# Tuning a minibinder against a DUF1330 domain

The target, a DUF1330 domain-containing protein from Alphaproteobacteria: MKGYWIVKVNDLHPDKQKIYKELATETVKKFNGRFLVRGGKNITMEGREFERNVIVEYETFDLAKQAYNSDEYQNAKKILGEDKDRLFAIVEGVE

The starting binder, 94 residues long: SKREKLEKKARKYAIEYIKKHALNEKDVKKYIERLDKLLKEGEKVVILKIKSKDKNGNDVLRTIALLFEEDYVEFYPMKIGPGGTLKIIIIELN

Modelled complex:
Amino acid sequence: MKGYWIVKVNDLHPDKQKIYKELATETVKKFNGRFLVRGGKNITMEGREFERNVIVEYETFDLAKQAYNSDEYQNAKKILGEDKDRLFAIVEGVE
Amino acid sequence: SKREKLEKKARKYAIEYIKKHALNEKDVKKYIERLDKLLKEGEKVVILKIKSKDKNGNDVLRTIALLFEEDYVEFYPMKIGPGGTLKIIIIELN
């Protein structure tokens, strides 16, 4: 079963986001992830608004977990610090 | 200006990192030239990637990021790949 990163973000720190993206992109590459959604157009139909939405597909749920827990991603997360507004879930696909 | 003073300080830290981790002296010179071109652009975020090796001799990518604020710079020396590392160093104007 494929694994997915589902991320909703408001960029409180756009400049730190640039630096975070460098490490996050390399993390996704390392674990053979594929960006399906990366900050494109969005419309919030219900619930709280998030200006940026990201979906990454991984070959397995376990790989999606490993990518999140990797030193590479945890260092990327550290760049954003505690003052951030994001929802991050790891979910299993149907295939 | 404050920006120019911060650039001068940040450049010293970045060059020290380049000299420590670049593969050879030719690459050191190349990366310093790239750093100076990036600094001249005057952007708030400067990112420079350098080819390097880890402690085991494997090829790795290292990244220098500089985030310029009004009175300080955040310096991010980063090793990319397995066992990746990050430091956050605050370089103050005074």

The site is a helical surface where the target's hydrophobic I19, L23 and I79 sit among polar and charged residues, including D15, K16, K18, E22, E26 and N75. The binder covers it with four strands and nearby loops.

Every structure and binding effect here comes from computation, not experiment. Each variant mutates the baseline, the best binder so far, and is compared with it.

## R34→E + T85→S

Under R34→E + T85→S, predicted binding is essentially unaffected. Position 34, in the binder's second helix, has no lasting hold on the target with either charge. Position 85, on strand 4, only grazes the target's N75 as threonine or serine. The binder's L86 loses contact with the target's K78, at no evident cost. The baseline stays.

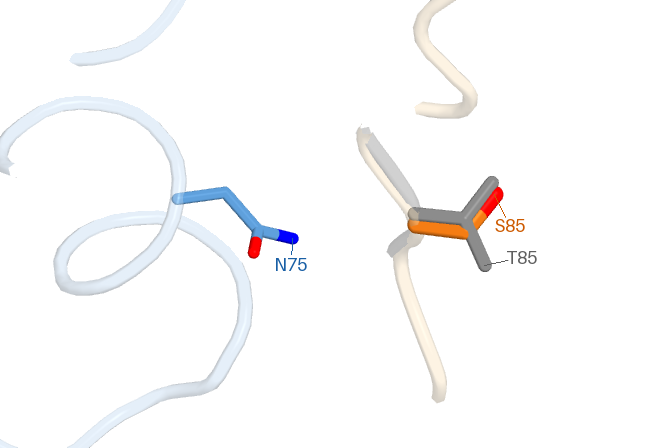
T85→S beside the target's N75, with the old side chain in gray, the new one in orange and target residues in blue. Only one of the repeated predictions is pictured each time, with dashes for its possible hydrogen bonds; the text counts only contacts that most of the models share.

## L67→K + G83→F

The modeling suggests that L67→K + G83→F loosens binding. In the baseline, L67 on strand 2 rests against the target's D15 and K16, while the loop residue G83 skims the target's D71. The variant cannot be placed reliably. A new positive charge near the target's K16 or a bulky ring in the loop could be responsible, and neither mutation is kept.

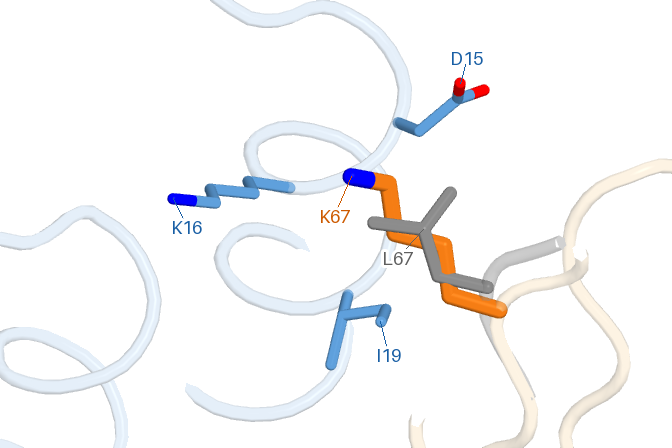
L67→K with the target's D15, K16 and I19.

## L67→F + Y76→T

The binder is changed by L67→F + Y76→T, and the prediction is impaired binding. This enlarges the side chain facing the target's D15 and K16 while removing the strand 3 ring that covers the target's I19 and I79. No dependable binding geometry emerges. Crowding and lost hydrophobic cover are both plausible causes, and the pair is dropped.

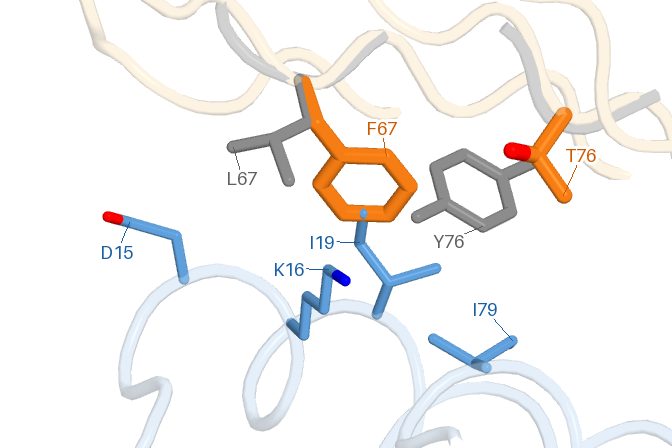
L67→F + Y76→T overlaid on the earlier design's pose, with the target's D15, K16, I19 and I79.

## K49→Q

Next is K49→Q, which gives a looser predicted binder than the baseline. K49, on strand 1, forms a salt bridge with the target's E22. Glutamine can hydrogen-bond but has no charge, and with it the binder's placement becomes uncertain. The positive charge probably matters here, so lysine stays.

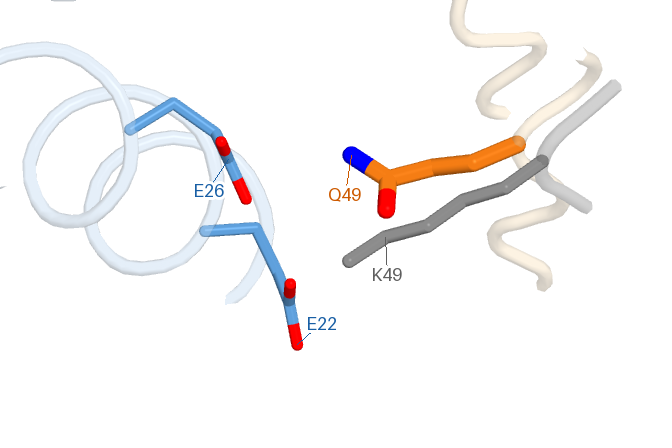
K49→Q near the target's E22 and E26.

## I80→L

The I80→L variant's computed affinity is about the same as the baseline's. Both isomers lie against the target's L23 and E26 from strand 3, so this spot seems indifferent to where the side chain branches. With nothing gained, I80 remains.

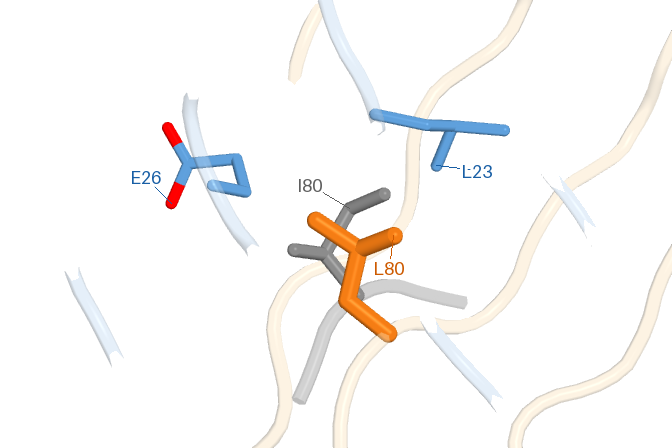
I80→L against the target's L23 and E26.

## E74→Q

Here's what E74→Q does: it lowers predicted affinity. E74, on strand 3, only brushes the target's K16, yet the glutamine variant has no well-defined bound position. So light a contact does not explain the loss, although longer-range attraction between glutamate and lysine might. E74 is retained.

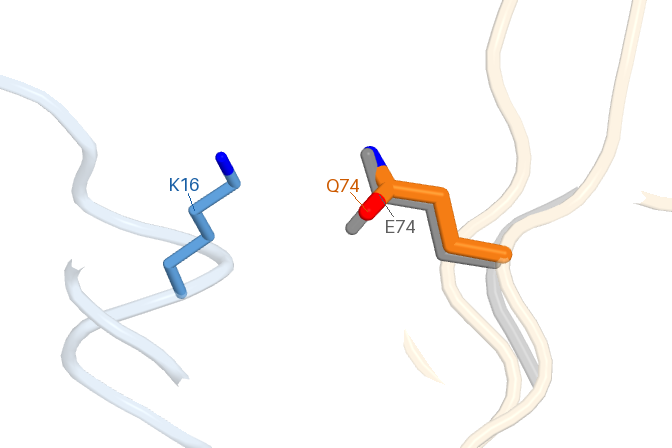
E74→Q near the target's K16.

## T63→I

Under T63→I, predicted binding is better. Threonine at this strand 2 position makes no consistent contact, whereas isoleucine reaches the target's E22 and L23. It keeps the β-branching that suits a strand and swaps a hydroxyl for more hydrocarbon, a likely better match for leucine. Backbone hydrogen bonds also appear, from the binder's G81 and G83 to the target's E72 and D71, respectively. This variant becomes the baseline.

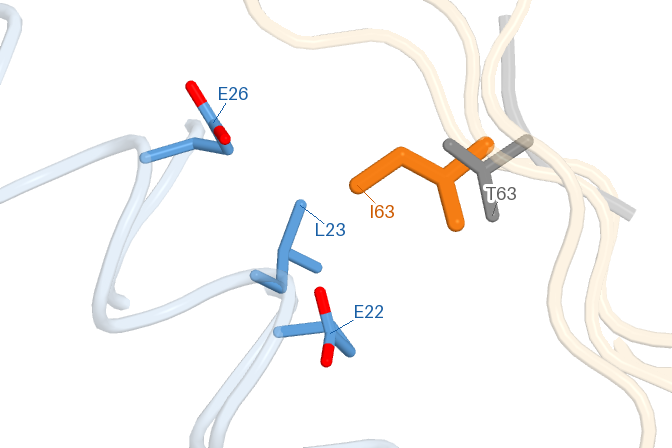
T63→I with the target's E22, L23 and E26.

## Y76→L

The modeled complex suggests that Y76→L weakens binding. Tyrosine spans the target's I19 and I79, but leucine leaves I19 and hardly reaches I79. The binder's I63, M78 and I80 also lose their respective contacts with the target's E22, I19 and E26. Being hydrophobic is apparently not enough here without the ring's reach. Y76 stays.

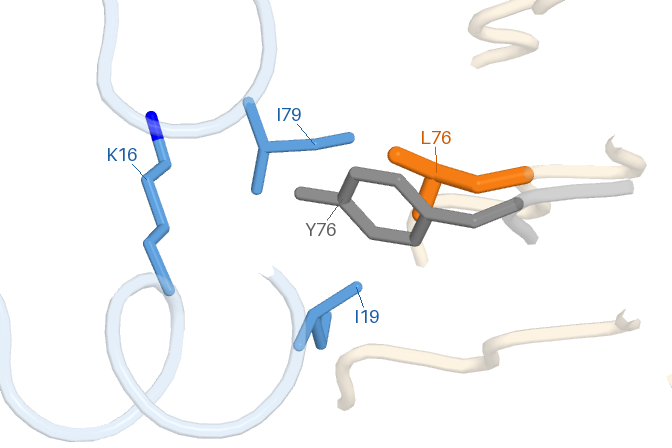
Y76→L with the target's K16, I19 and I79.

## K44→F

Changing the binder by K44→F impairs computed binding. From its loop, K44 lies along the target's D15 and forms a salt bridge with it. Phenylalanine cannot pair with that charge and makes only glancing contact. Farther off, the binder's I63, M78 and I80 slip from the target's E22, I19 and L23, respectively. The lysine may help seat the whole sheet, and it is kept.

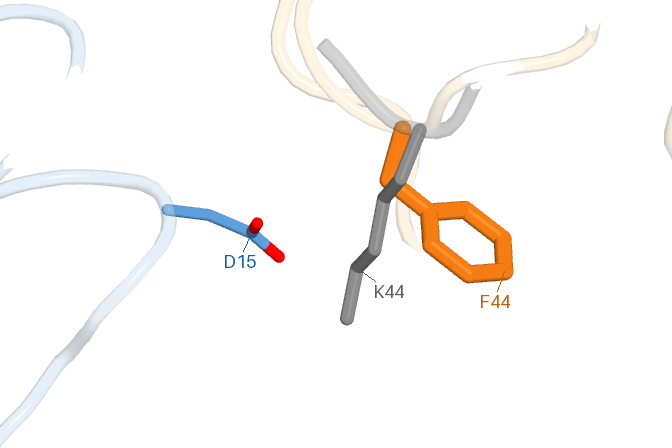
K44→F beside the target's D15.

## A65→S + M78→A

With A65→S + M78→A, the result is a tighter predicted binder. On strand 2, serine meets the target's I19 just as alanine did. On strand 3, shortening methionine to alanine gives up the target's I19 but keeps L23.

The surroundings adjust too. The binder's I80 leaves the target's L23 and gains E72, while the binder's I63 loses the target's E22 and the loop's G83 loses its hydrogen bond to the target's D71. Less bulk may let the sheet settle differently, but the contacts offer no clear explanation, and neither mutation can be credited alone. Both enter the baseline.

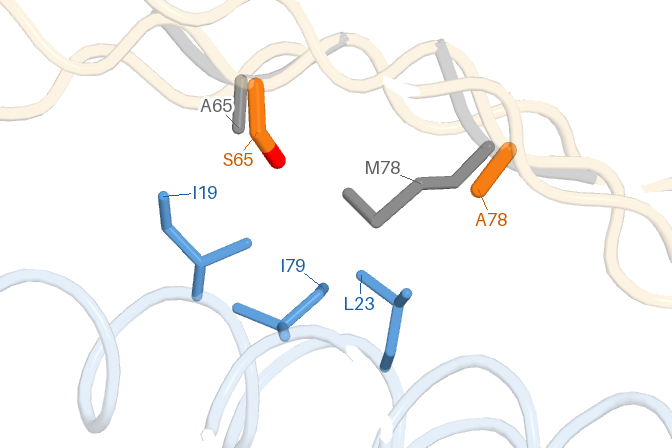
A65→S + M78→A with the target's I19, L23 and I79.

## K49→D

The K49→D variant's predicted affinity falls. In the current baseline, K49 forms salt bridges with the target's E22 and E26. Aspartate instead puts a negative charge close to E22, and renewed contact between that residue and the binder's I63 does not compensate. Together with the glutamine result, this argues for a positive charge at 49. Lysine stays.

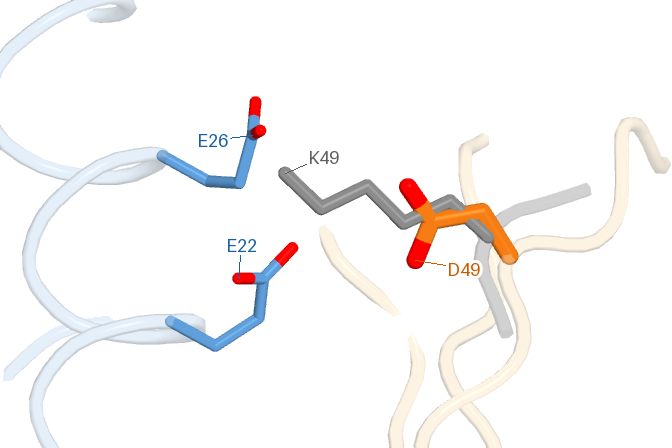
K49→D facing the target's E22 and E26.

## L61→M

Here's the effect of L61→M: it reduces modeled affinity. Leucine and methionine both lean on the target's E26 from strand 2, so the contacts don't account for the difference. The more flexible methionine may cost more to hold in place. The baseline keeps L61.

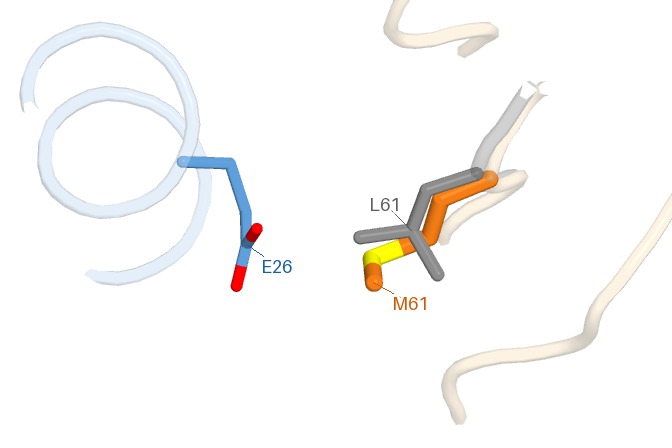
L61→M against the target's E26.

## I63→N + G84→H

Under I63→N + G84→H, predicted binding is far worse. Asparagine still touches the target's L23 but lets go of E26. In the loop, glycine's backbone hydrogen bond to the target's N75 gives way to a histidine that hydrogen-bonds to N75 and presses against it and E72.

Meanwhile, the binder's L61 comes off the target's E26, A78 comes off the target's L23, and I80 trades the target's E72 for L23. A polar group at 63, a loop stripped of glycine's flexibility, or both may unseat the sheet despite the histidine's new contacts. The pair is discarded.

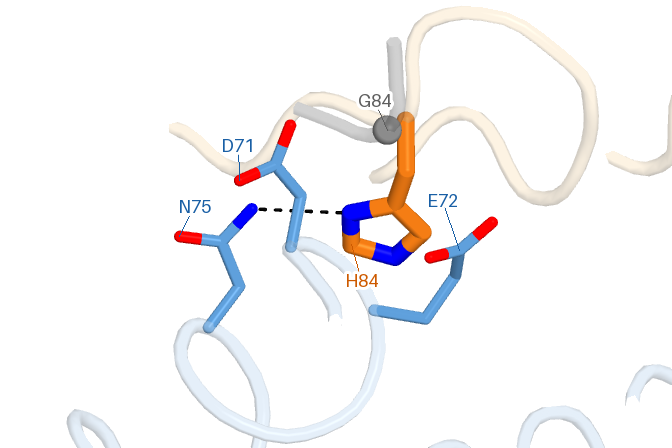
G84→H with the target's D71, E72 and N75.

## P77→I

The modeling suggests that P77→I tightens binding. Neither residue makes sustained contact with the target, so the benefit is presumably indirect. Proline lacks a backbone NH and fits poorly in most strands, while isoleucine favors them. The swap may steady strand 3 between the binder's Y76 and A78, both of which meet the target. I77 joins the baseline.

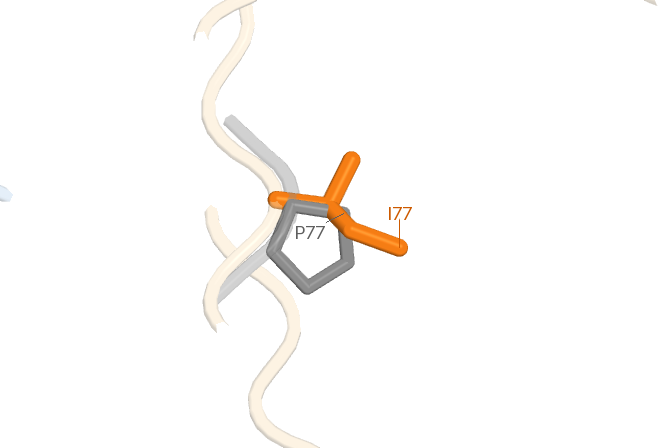
P77→I, with no target residue close enough to draw.

## I88→V

The binder is changed by I88→V, with no net effect on predicted binding. This strand 4 position stays clear of the target either way, and valine preserves the branched, hydrophobic character of isoleucine. The baseline is unchanged.

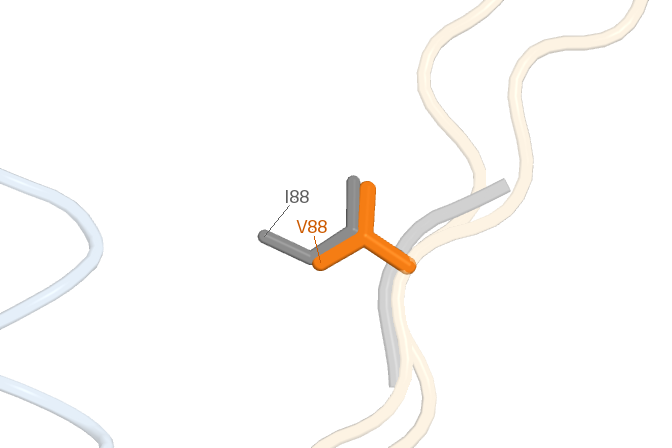
I88→V, with no target residue near enough to show.

## I63→T + T85→V

Next comes I63→T + T85→V, and the computed result is a looser binder. Threonine keeps contact with the target's L23 but loses E26, and the binder's K49 shifts its packing from the target's E26 to E22. Valine at 85 just skims the target's N75, as threonine did. The reversal at 63 is the likelier cause, since isoleucine helped there on its own, though valine's part is not isolated. Neither is kept.

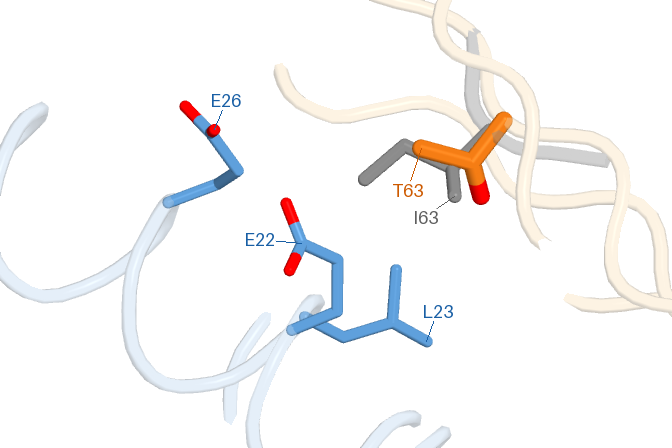
I63→T with the target's E22, L23 and E26.

## I47→A + L67→I

The I47→A + L67→I variant's predicted affinity drops sharply. On strand 1, I47 covers the target's K18, I19 and E22, whereas alanine reaches only E22. Isoleucine at 67 keeps the target's D15 and K16 and adds I19.

Elsewhere, the binder's V45 loses the target's I19, and the binder's E69 comes close to the like-charged target residue D15. A new backbone hydrogen bond from the binder's G81 to the target's K30 does not offset the damage. Thinner packing from strand 1 is a plausible cause, but the mutation at 67 may contribute. The baseline stands.

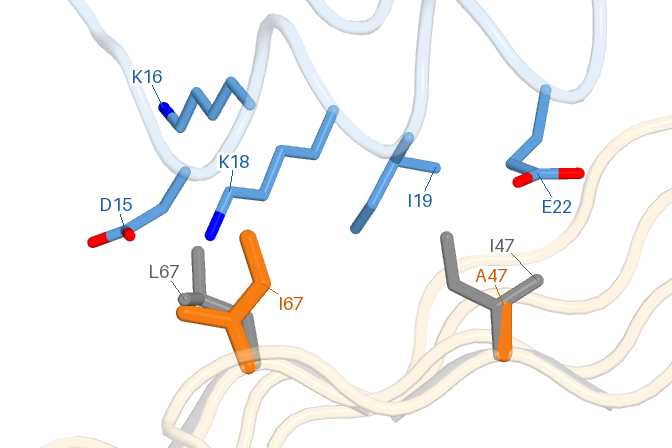
I47→A + L67→I with the target's D15, K16, K18, I19 and E22.

## E70→K

Here's what E70→K does: it leaves predicted affinity about where it was. This loop position has no persistent target contact before or after, which probably explains why even a charge reversal passes unnoticed. E70 stays.

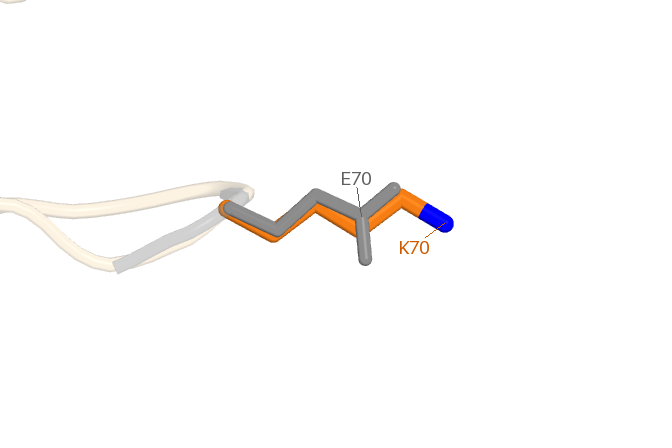
E70→K, with no target residue within drawing range.

## T85→S

Under T85→S alone, modeled binding is essentially unaffected. Serine brushes the target's N75 as lightly as threonine does. The neighboring G84 loses its backbone hydrogen bond to N75 without a clear penalty, suggesting that this bond is dispensable. The baseline keeps T85.

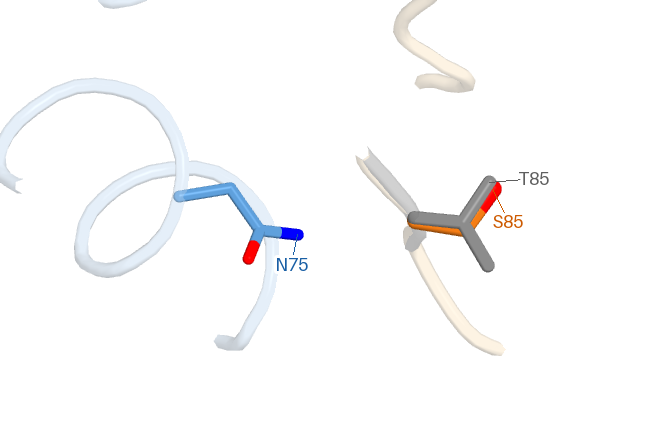
T85→S next to the target's N75.

## The final design

The best design carries T63→I + A65→S + P77→I + M78→A. It is predicted to bind far better than the starting binder, with a confidently modeled interface.

Its sequence: SKREKLEKKARKYAIEYIKKHALNEKDVKKYIERLDKLLKEGEKVVILKIKSKDKNGNDVLRIISLLFEEDYVEFYIAKIGPGGTLKIIIIELN

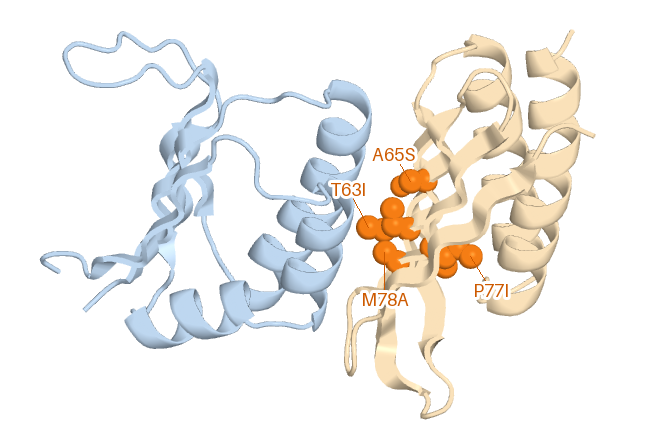
The final complex, with the target in pale blue, the binder in pale orange and the side chains that differ from the start as orange spheres.

## What this target wants from a binder

The predictions favor a sheet that covers the target's I19, L23 and I79 with well-fitted, mostly hydrophobic side chains. On the binder, that means a broad ring at 76, isoleucine at 63 rather than a small polar residue, and leucine at 61 rather than methionine. Position 80 accepted isoleucine or leucine when tested. V45, I47, L67 and L86 complete the packing, though none was mutated alone. More bulk is not always preferred, since S65 and A78 are favored as a pair.

Around that core, the predictions favor complementary charges: the binder's K44 for the target's D15, and K49 for the target's E22 and E26. The binder's E74, near the target's K16, also looks worth keeping.

Strand 3 does better with isoleucine than proline at 77, even without direct contact. The binder's G81 and G84 offer backbone hydrogen bonds to the target's E72 and N75, and bulky replacements in that loop appeared only in paired mutations with weaker predicted binding. Binder positions 34, 70, 85 and 88 appear more forgiving. The clearest things to avoid are removing the interface charges, placing an acid opposite the target's glutamates, and shrinking the side chains at 63 and 76.